# Designing a nanobody against Veg protein

The target is Veg protein from Eubacteriales: MIGQNGLASIKANIENHVGEKVTLKSNGGRKKIVVNNGVIEKTYPSIFVVRLDSDTQRTVTYSYSDVLTKSVQIVFGA

The starting nanobody, numbered sequentially like the target, is: QVQLQESGGGLVQAGGSLRLSCAASGNTSILRDMGWYRQAPGKEREFVAAILWDGDTVYADSVKGRFTISRDNAKNTVYLQMNSLKPEDTAVYYCASSSLGYWGQGTQVTVSS

Co-folded model of the target and the binder:
């Protein structure tokens, strides 16, 4: 069962990569696929913030639950 | 296509309040998590608050307890109630579905001492 333990594991893993590069792929459905590359800047209880490589003046937020459900796919070190 | 339009910005004295609105139009059914971000002159854009599709809310430490994000799904509108404003809150405020790349044009908030 990956319920609360799975979410906690994802959260801990992302927290351990603050300051590191990531690639994130968001699936918005109906051909809305967004890929962002950046650095994990900060975490909050249910979301984390990524500063974009393409525009370091901008940040994007992702929820841990979206990573758990795979609506957002994350690759570290990219 | 989704369009986001902020409103409600302006000039306010420290300690005052403002309520920002973010009206969404177009194919709004694809919108899930919504948030507010701000950018002061010479600074990076920073996260302010988010409301997740399930209603959970998240706030940056600098605004927690003073700002409240809410959503009216019938109106496709997200709000940011800003209380106890400080000069440090001066910025252009943007609403966004940032993970999907949708951003408003921004509304200026200026807090004078």
């Amino acid at each position: 069962m990956i319920g609360q333990n799975g979410l906690a594991s994802i959260k801990a893993n992302i927290e351990n990569h603050v300051g590191e590069k990531v690639t994130l792929k968001s699936n918005g459905g109906r051909k809305k696929i967004v890929v962002n590359n950046g650095v994990i800047e900060k975490t909050y209880p249910s979301i984390f913030v990524v500063r974009l490589d393409s525009d370091t003046q901008r940040t994007v937020t992702y929820s841990y639950s979206d990573v758990l459900t795979k609506s957002v796919q994350i690759v570290f070190g990219a | 296509q989704v369009q986001l339009q902020e409103s409600g910005g302006g000039l306010v004295q420290a300690g005052g309040s403002l309520r920002l609105s973010c009206a969404a139009s177009g194919n709004t059914s694809i919108l899930r998590d919504m948030g507010w971000y701000r950018q002061a002159p010479g600074k990076e854009r920073e996260f302010v608050a988010a409301i997740l599709w399930d209603g959970d809310t998240v706030y940056a430490d600098s605004v927690k307890g003073r700002f409240t994000i809410s959503r009216d799904n019938a109106k496709n509108t997200v709000y940011l109630q800003m209380n106890s404003l400080k000069p440090e809150d001066t910025a252009v405020y943007y609403c966004a579905s940032s993970s999907l790349g949708y951003w408003g044009q921004g509304t200026q908030v200026t807090v004078s001492s």

All structures and binding outcomes here come from prediction, not measurement.

## 1. Positions 50, 56, 98 and 100

In the binder's CDR2, Ala50 grazes target Ile47 and Asp56 hydrogen-bonds to target Ser46. In CDR3, Ser98 contacts target Val60 and Thr61, and Leu100 contacts target Lys32. What comes of changing alanine 50 to leucine, aspartate 56 to tyrosine, serine 98 to lysine and leucine 100 to glutamate?

Predicted binding is greatly impaired. The mutant has no reliable placement, and no single edit can be blamed.

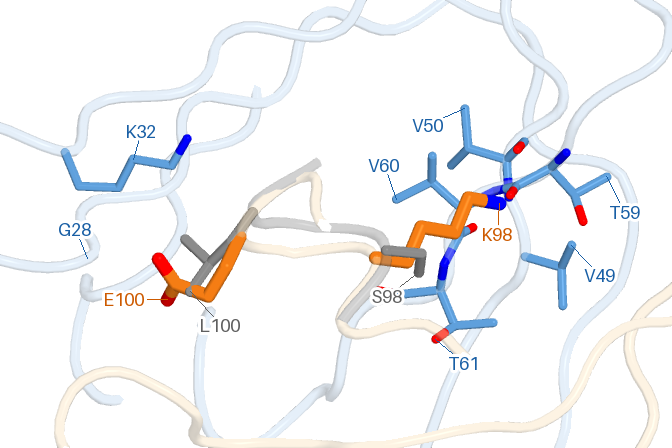
Serine 98 to lysine and leucine 100 to glutamate near target Lys32, Val60 and Thr61, with old side chains gray, new ones orange and target residues blue. Throughout, dashed lines are the polar contacts of just the one model drawn; the text goes by what most predictions agree on, which may be fewer bonds.

## 2. Positions 33, 53, 54 and 56

Binder Asp33, in CDR1, lies near the likewise negative target Asp66. In CDR2, Trp53 and Asp54 lack steady contacts, while Asp56 bonds to target Ser46. Does changing aspartate 33 to asparagine, tryptophan 53 to arginine, aspartate 54 to serine and aspartate 56 to glutamate disrupt association?

No, predicted association is about the same, and the start remains the working design. Asn33 hydrogen-bonds to target Ser63 and Asp66, and Glu56 keeps the Ser46 bond, without net benefit.

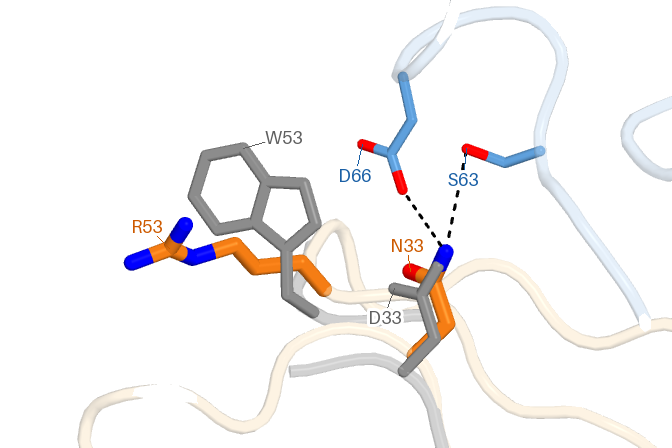
Aspartate 33 to asparagine and tryptophan 53 to arginine, with target Ser63 and Asp66.

## 3. Position 52

Binder Leu52, in CDR2, rests against target Ile47 and Ser63. Should we expect leucine 52 to methionine to leave binding intact, or change it?

Expect a change for the worse. No convincing pose emerges; flexible methionine may fit this patch less snugly than branched leucine.

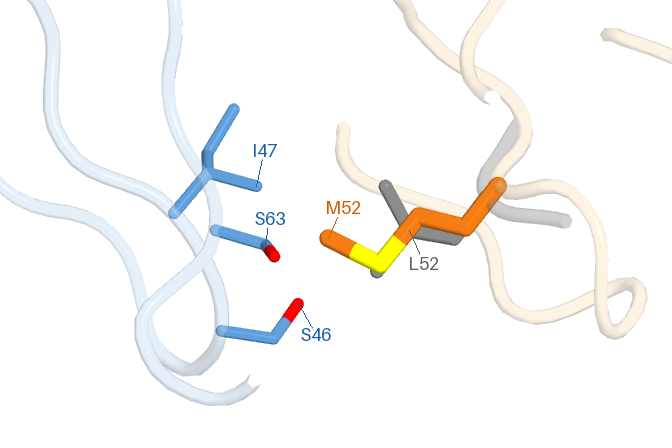
Leucine 52 to methionine, with target Ser46, Ile47 and Ser63.

## 4. Position 33

Binder Asp33 still neighbours target Asp66. Should we worry about changing aspartate 33 to tryptophan?

Yes, binding is predicted to worsen greatly, with no dependable pose. The like charge is gone, but the large ring probably lacks room.

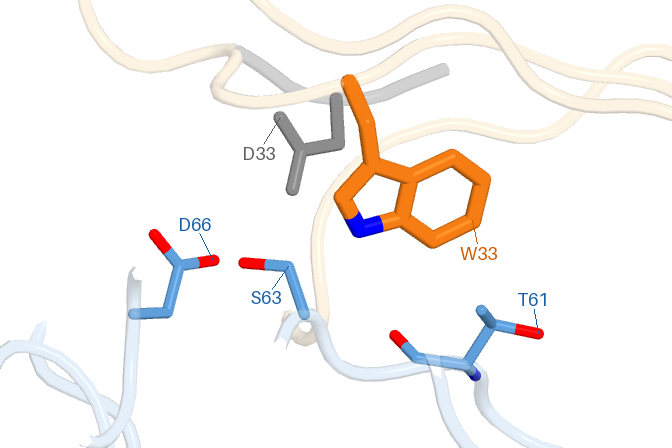
Aspartate 33 to tryptophan, with target Thr61, Ser63 and Asp66.

## 5. Position 98

Binder Ser98 sits against target Val60 and hydrogen-bonds to the backbone of target Thr61. How does serine 98 to threonine fare?

Predicted binding falls sharply, and the placement becomes uncertain. Threonine keeps a hydroxyl, so its extra methyl may crowd a tight site.

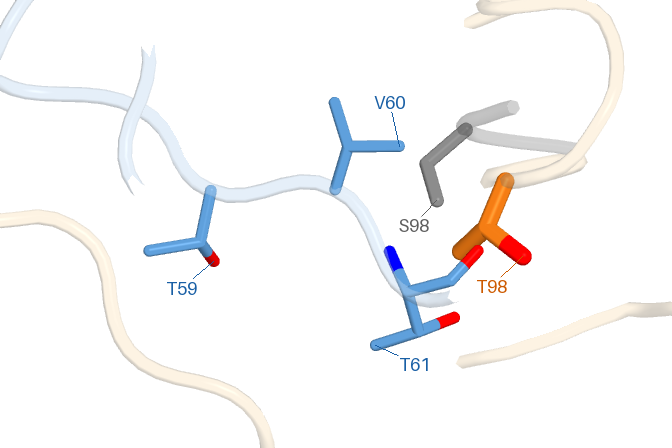
Serine 98 to threonine, with target Thr59, Val60 and Thr61.

## 6. Position 30

Binder Ile30, in CDR1, only brushes target Gly28. Does isoleucine 30 to glycine disrupt association?

No, predicted association improves, and Gly30 joins the working design. It still only brushes Gly28, but binder Leu100 shifts its packing from target Lys32 to Gly28. Glycine may let the neighbouring loops settle differently.

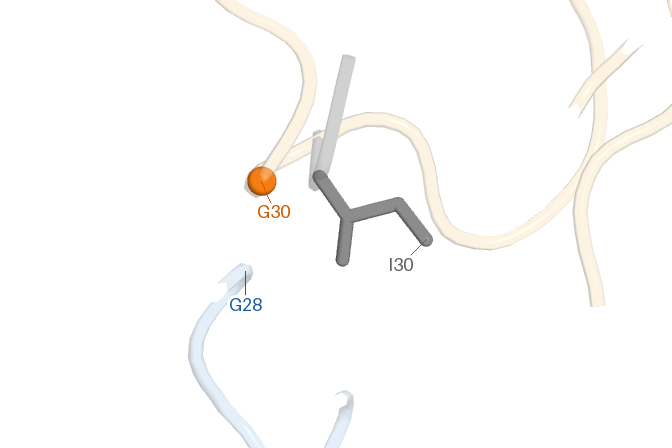
Isoleucine 30 to glycine, with target Gly28.

## 7. Position 33

Binder Asp33 remains close to target Asp66. Will aspartate 33 to asparagine, by itself, preserve binding or alter it?

Predicted binding changes for the worse, so aspartate stays. The mutant docks differently, with Asn33 hydrogen-bonded to the backbone of target Ile74. Removing the like charge is apparently insufficient here.

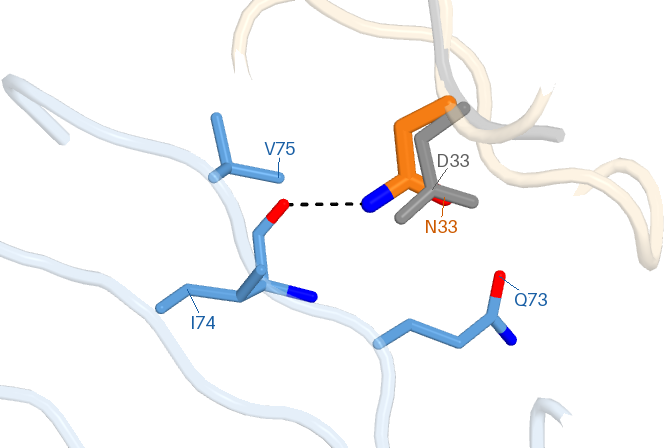
Aspartate 33 to asparagine, with target Gln73, Ile74 and Val75.

## 8. Position 59

Binder Tyr59, in CDR2, lightly touches target Tyr44. Is tyrosine 59 to histidine cause for concern?

No, it is predicted to enhance binding, and His59 is kept. Its own contact remains marginal, while binder Phe47 gains packing against target Val49, suggesting an indirect benefit.

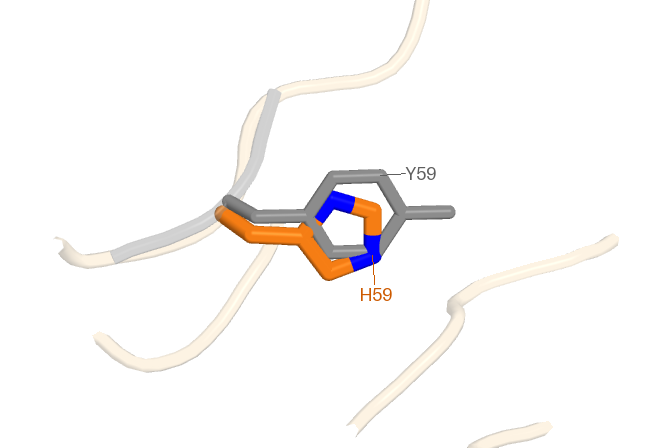
Tyrosine 59 to histidine, with no target residue near enough to draw.

## 9. Position 52

Binder Leu52 still leans on target Ile47 and Ser63. What does leucine 52 to proline do?

It impairs predicted binding and is set aside. Pro52 only skims target Ser46 and Ile47, and the binder loses packing against target Arg30 and a hydrogen bond to target Gln57. Proline may reach too little of the surface in this setting.

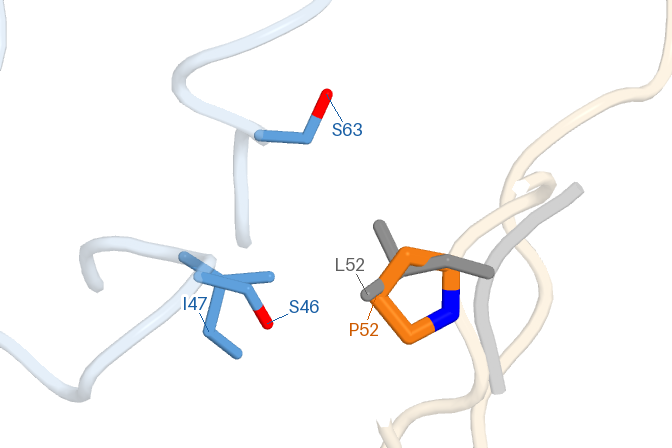
Leucine 52 to proline, with target Ser46, Ile47 and Ser63.

## 10. Position 99

Binder Ser99, in CDR3, lies against target Tyr62 and makes a backbone hydrogen bond to target Ser26. Does serine 99 to valine disrupt association?

Yes, predicted association is severely disrupted, leaving no trustworthy pose. A nonpolar side chain branching next to the backbone may suit this loop poorly.

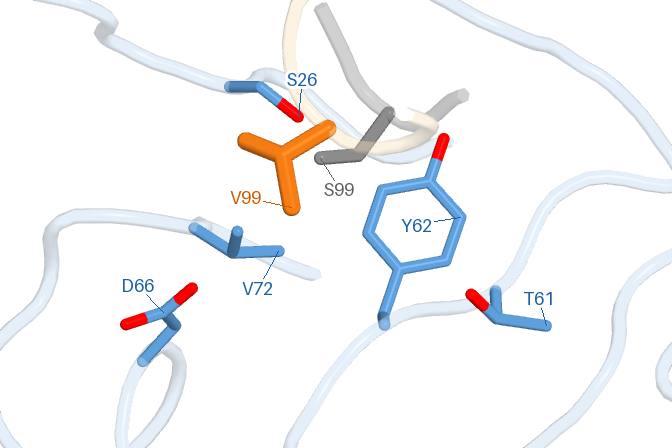
Serine 99 to valine, with target Ser26, Tyr62 and Asp66.

## 11. Positions 33, 52, 53 and 99

Binder Asp33 now hydrogen-bonds to target Ser63, near Asp66. Leu52 meets target Ile47 and Ser63, Trp53 grazes target Ser65, and Ser99 contacts target Ser26 and Tyr62. Should we expect any change from combining aspartate 33 to asparagine, leucine 52 to proline, tryptophan 53 to glutamate and serine 99 to glutamate?

Yes, predicted binding changes for the better, and all four enter the working design. Asn33 hydrogen-bonds to both backbone and side chain of target Thr61. Pro52 rests on target Ile47, Glu53 has no steady partner, and Glu99 lies against target Ser26 and Tyr62 despite nearby Asp66. Binder Arg32 and Ala50 gain packing against target Asp66 and Ile47, respectively, though binder Gln39 loses its bond to target Gln57.

Asn33 and Pro52 each hurt alone, so the edits probably depend on one another.

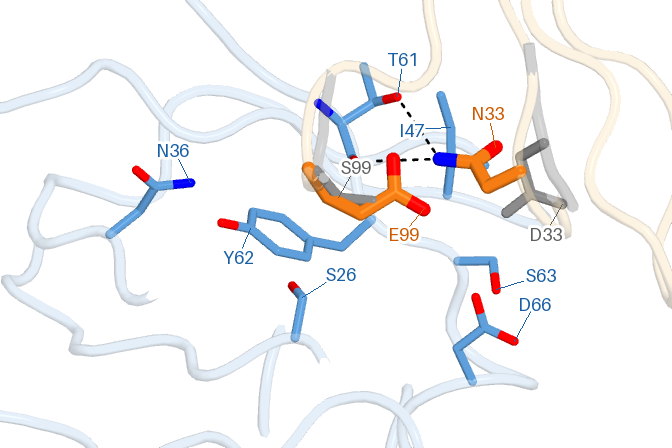
Serine 99 to glutamate and aspartate 33 to asparagine, with target Ser26, Thr61, Tyr62 and Asp66.

## 12. Position 100

Binder Leu100 nestles against target Ser26 and Gly28. Should leucine 100 to tryptophan worry us?

Yes, binding is predicted to be far worse. Trp100 additionally reaches target Asn27 and Lys32, but binder Arg32 loses its hydrogen bond to target Asn27's backbone. The ring may displace a bond worth more than the added packing.

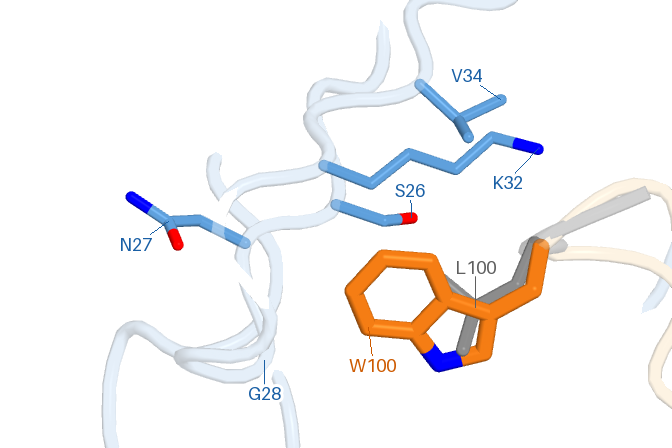
Leucine 100 to tryptophan, with target Ser26, Asn27, Gly28 and Lys32.

## 13. Position 98

Binder Ser98 retains its contacts with target Val60 and Thr61. What follows from changing serine 98 to proline?

Predicted binding is greatly impaired. Pro98 still touches Val60, but the hydrogen bond to the Thr61 backbone disappears. Proline cannot donate one, which likely contributes.

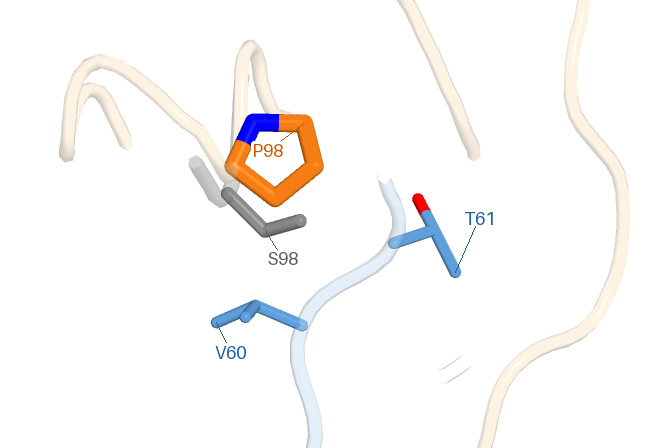
Serine 98 to proline, with target Val60 and Thr61.

## 14. Position 98

At the same site beside target Val60 and Thr61, does serine 98 to arginine disrupt association?

Yes, modelled association drops steeply, with no clear docking position. Arginine can donate hydrogen bonds but is probably too long for this space.

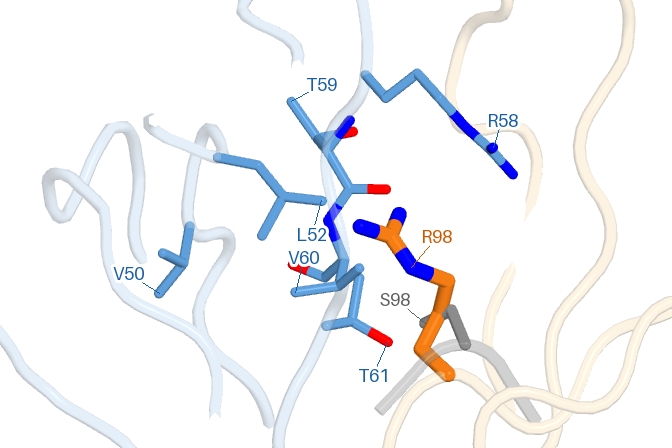
Serine 98 to arginine, with target Arg58, Val60 and Thr61.

## 15. Position 99

Binder Glu99 touches target Ser26 and Tyr62, near the negative Asp66. Will glutamate 99 to isoleucine leave binding intact, or change it?

Expect a large change for the worse. Ile99 contacts target Ser26 and Asp66 but leaves Tyr62. Despite new framework contacts, binder Arg32 loses its bond to target Asn27, and Leu100 its packing against target Ser26. As with valine, branching near the backbone may distort the loop.

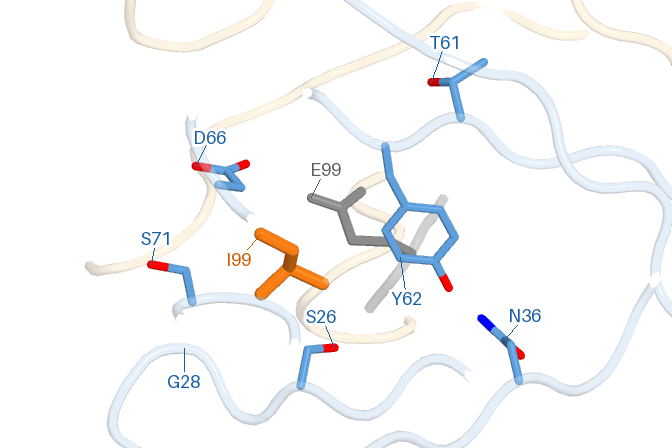
Glutamate 99 to isoleucine, with target Ser26, Tyr62 and Asp66.

## 16. Position 33

Binder Asn33 hydrogen-bonds to target Thr61 and touches target Ser63. Is there reason to worry about asparagine 33 to aspartate?

Yes, predicted binding worsens greatly, and no reliable pose remains. This reversal isolates Asn33 as important in the present setting. Aspartate's side chain cannot donate hydrogen bonds and may be repelled by target Asp66 and binder Glu99.

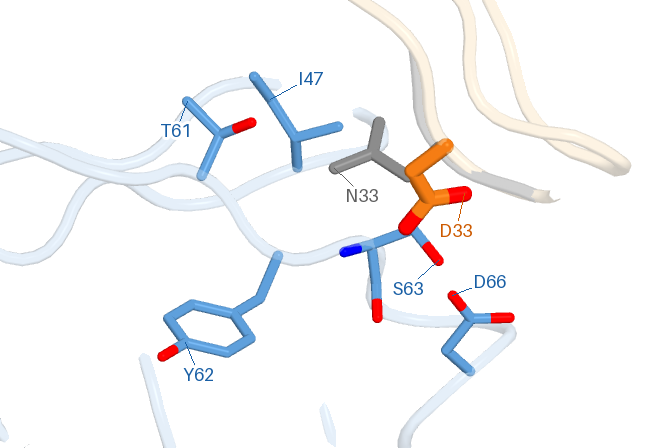
Asparagine 33 to aspartate, with target Thr61, Ser63 and Asp66.

## What this target wants

The best design is mutant 11, predicted to bind far better than the start. It carries Gly30, Asn33, Pro52, Glu53, His59 and Glu99: QVQLQESGGGLVQAGGSLRLSCAASGNTSGLRNMGWYRQAPGKEREFVAAIPEDGDTVHADSVKGRFTISRDNAKNTVYLQMNSLKPEDTAVYYCASSELGYWGQGTQVTVSS

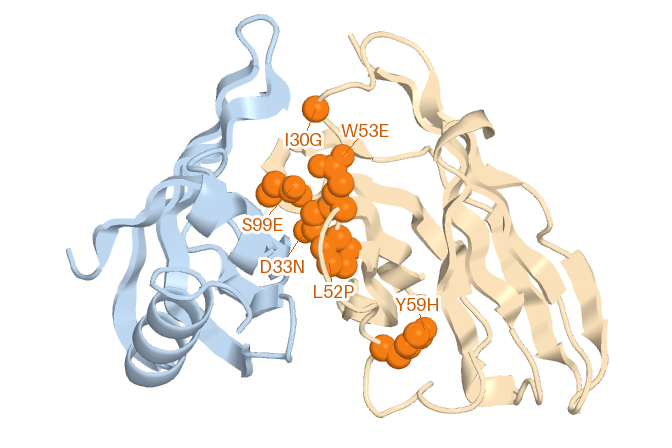
The final complex, with target pale blue, binder pale orange and side chains differing from the start as orange spheres.

The predictions favor compact polar side chains along the target strand from Val60 to Ser63. Binder Ser98 and Asn33 both hydrogen-bond to target Thr61, as does framework Tyr37. No tested replacement for Ser98 is tolerated, whereas Asn33 is favored only alongside its companion edits.

Nonpolar packing covers target Tyr44 and Ile47 through binder Phe47, Ala50, Pro52 and Val58. Binder Arg32, Glu44 and Asp61 form salt bridges with target Asp66, Arg51 and Lys42, respectively, although no edit tests them. Binder Glu99 and Leu100 cover target Ser26, Gly28 and Tyr62, while Gly30 and His59 seem to help indirectly from the edge.

The predictions disfavor tryptophan at binder positions 33 and 100, methionine at 52, valine or isoleucine at 99, and restoring aspartate at 33 in the final combination.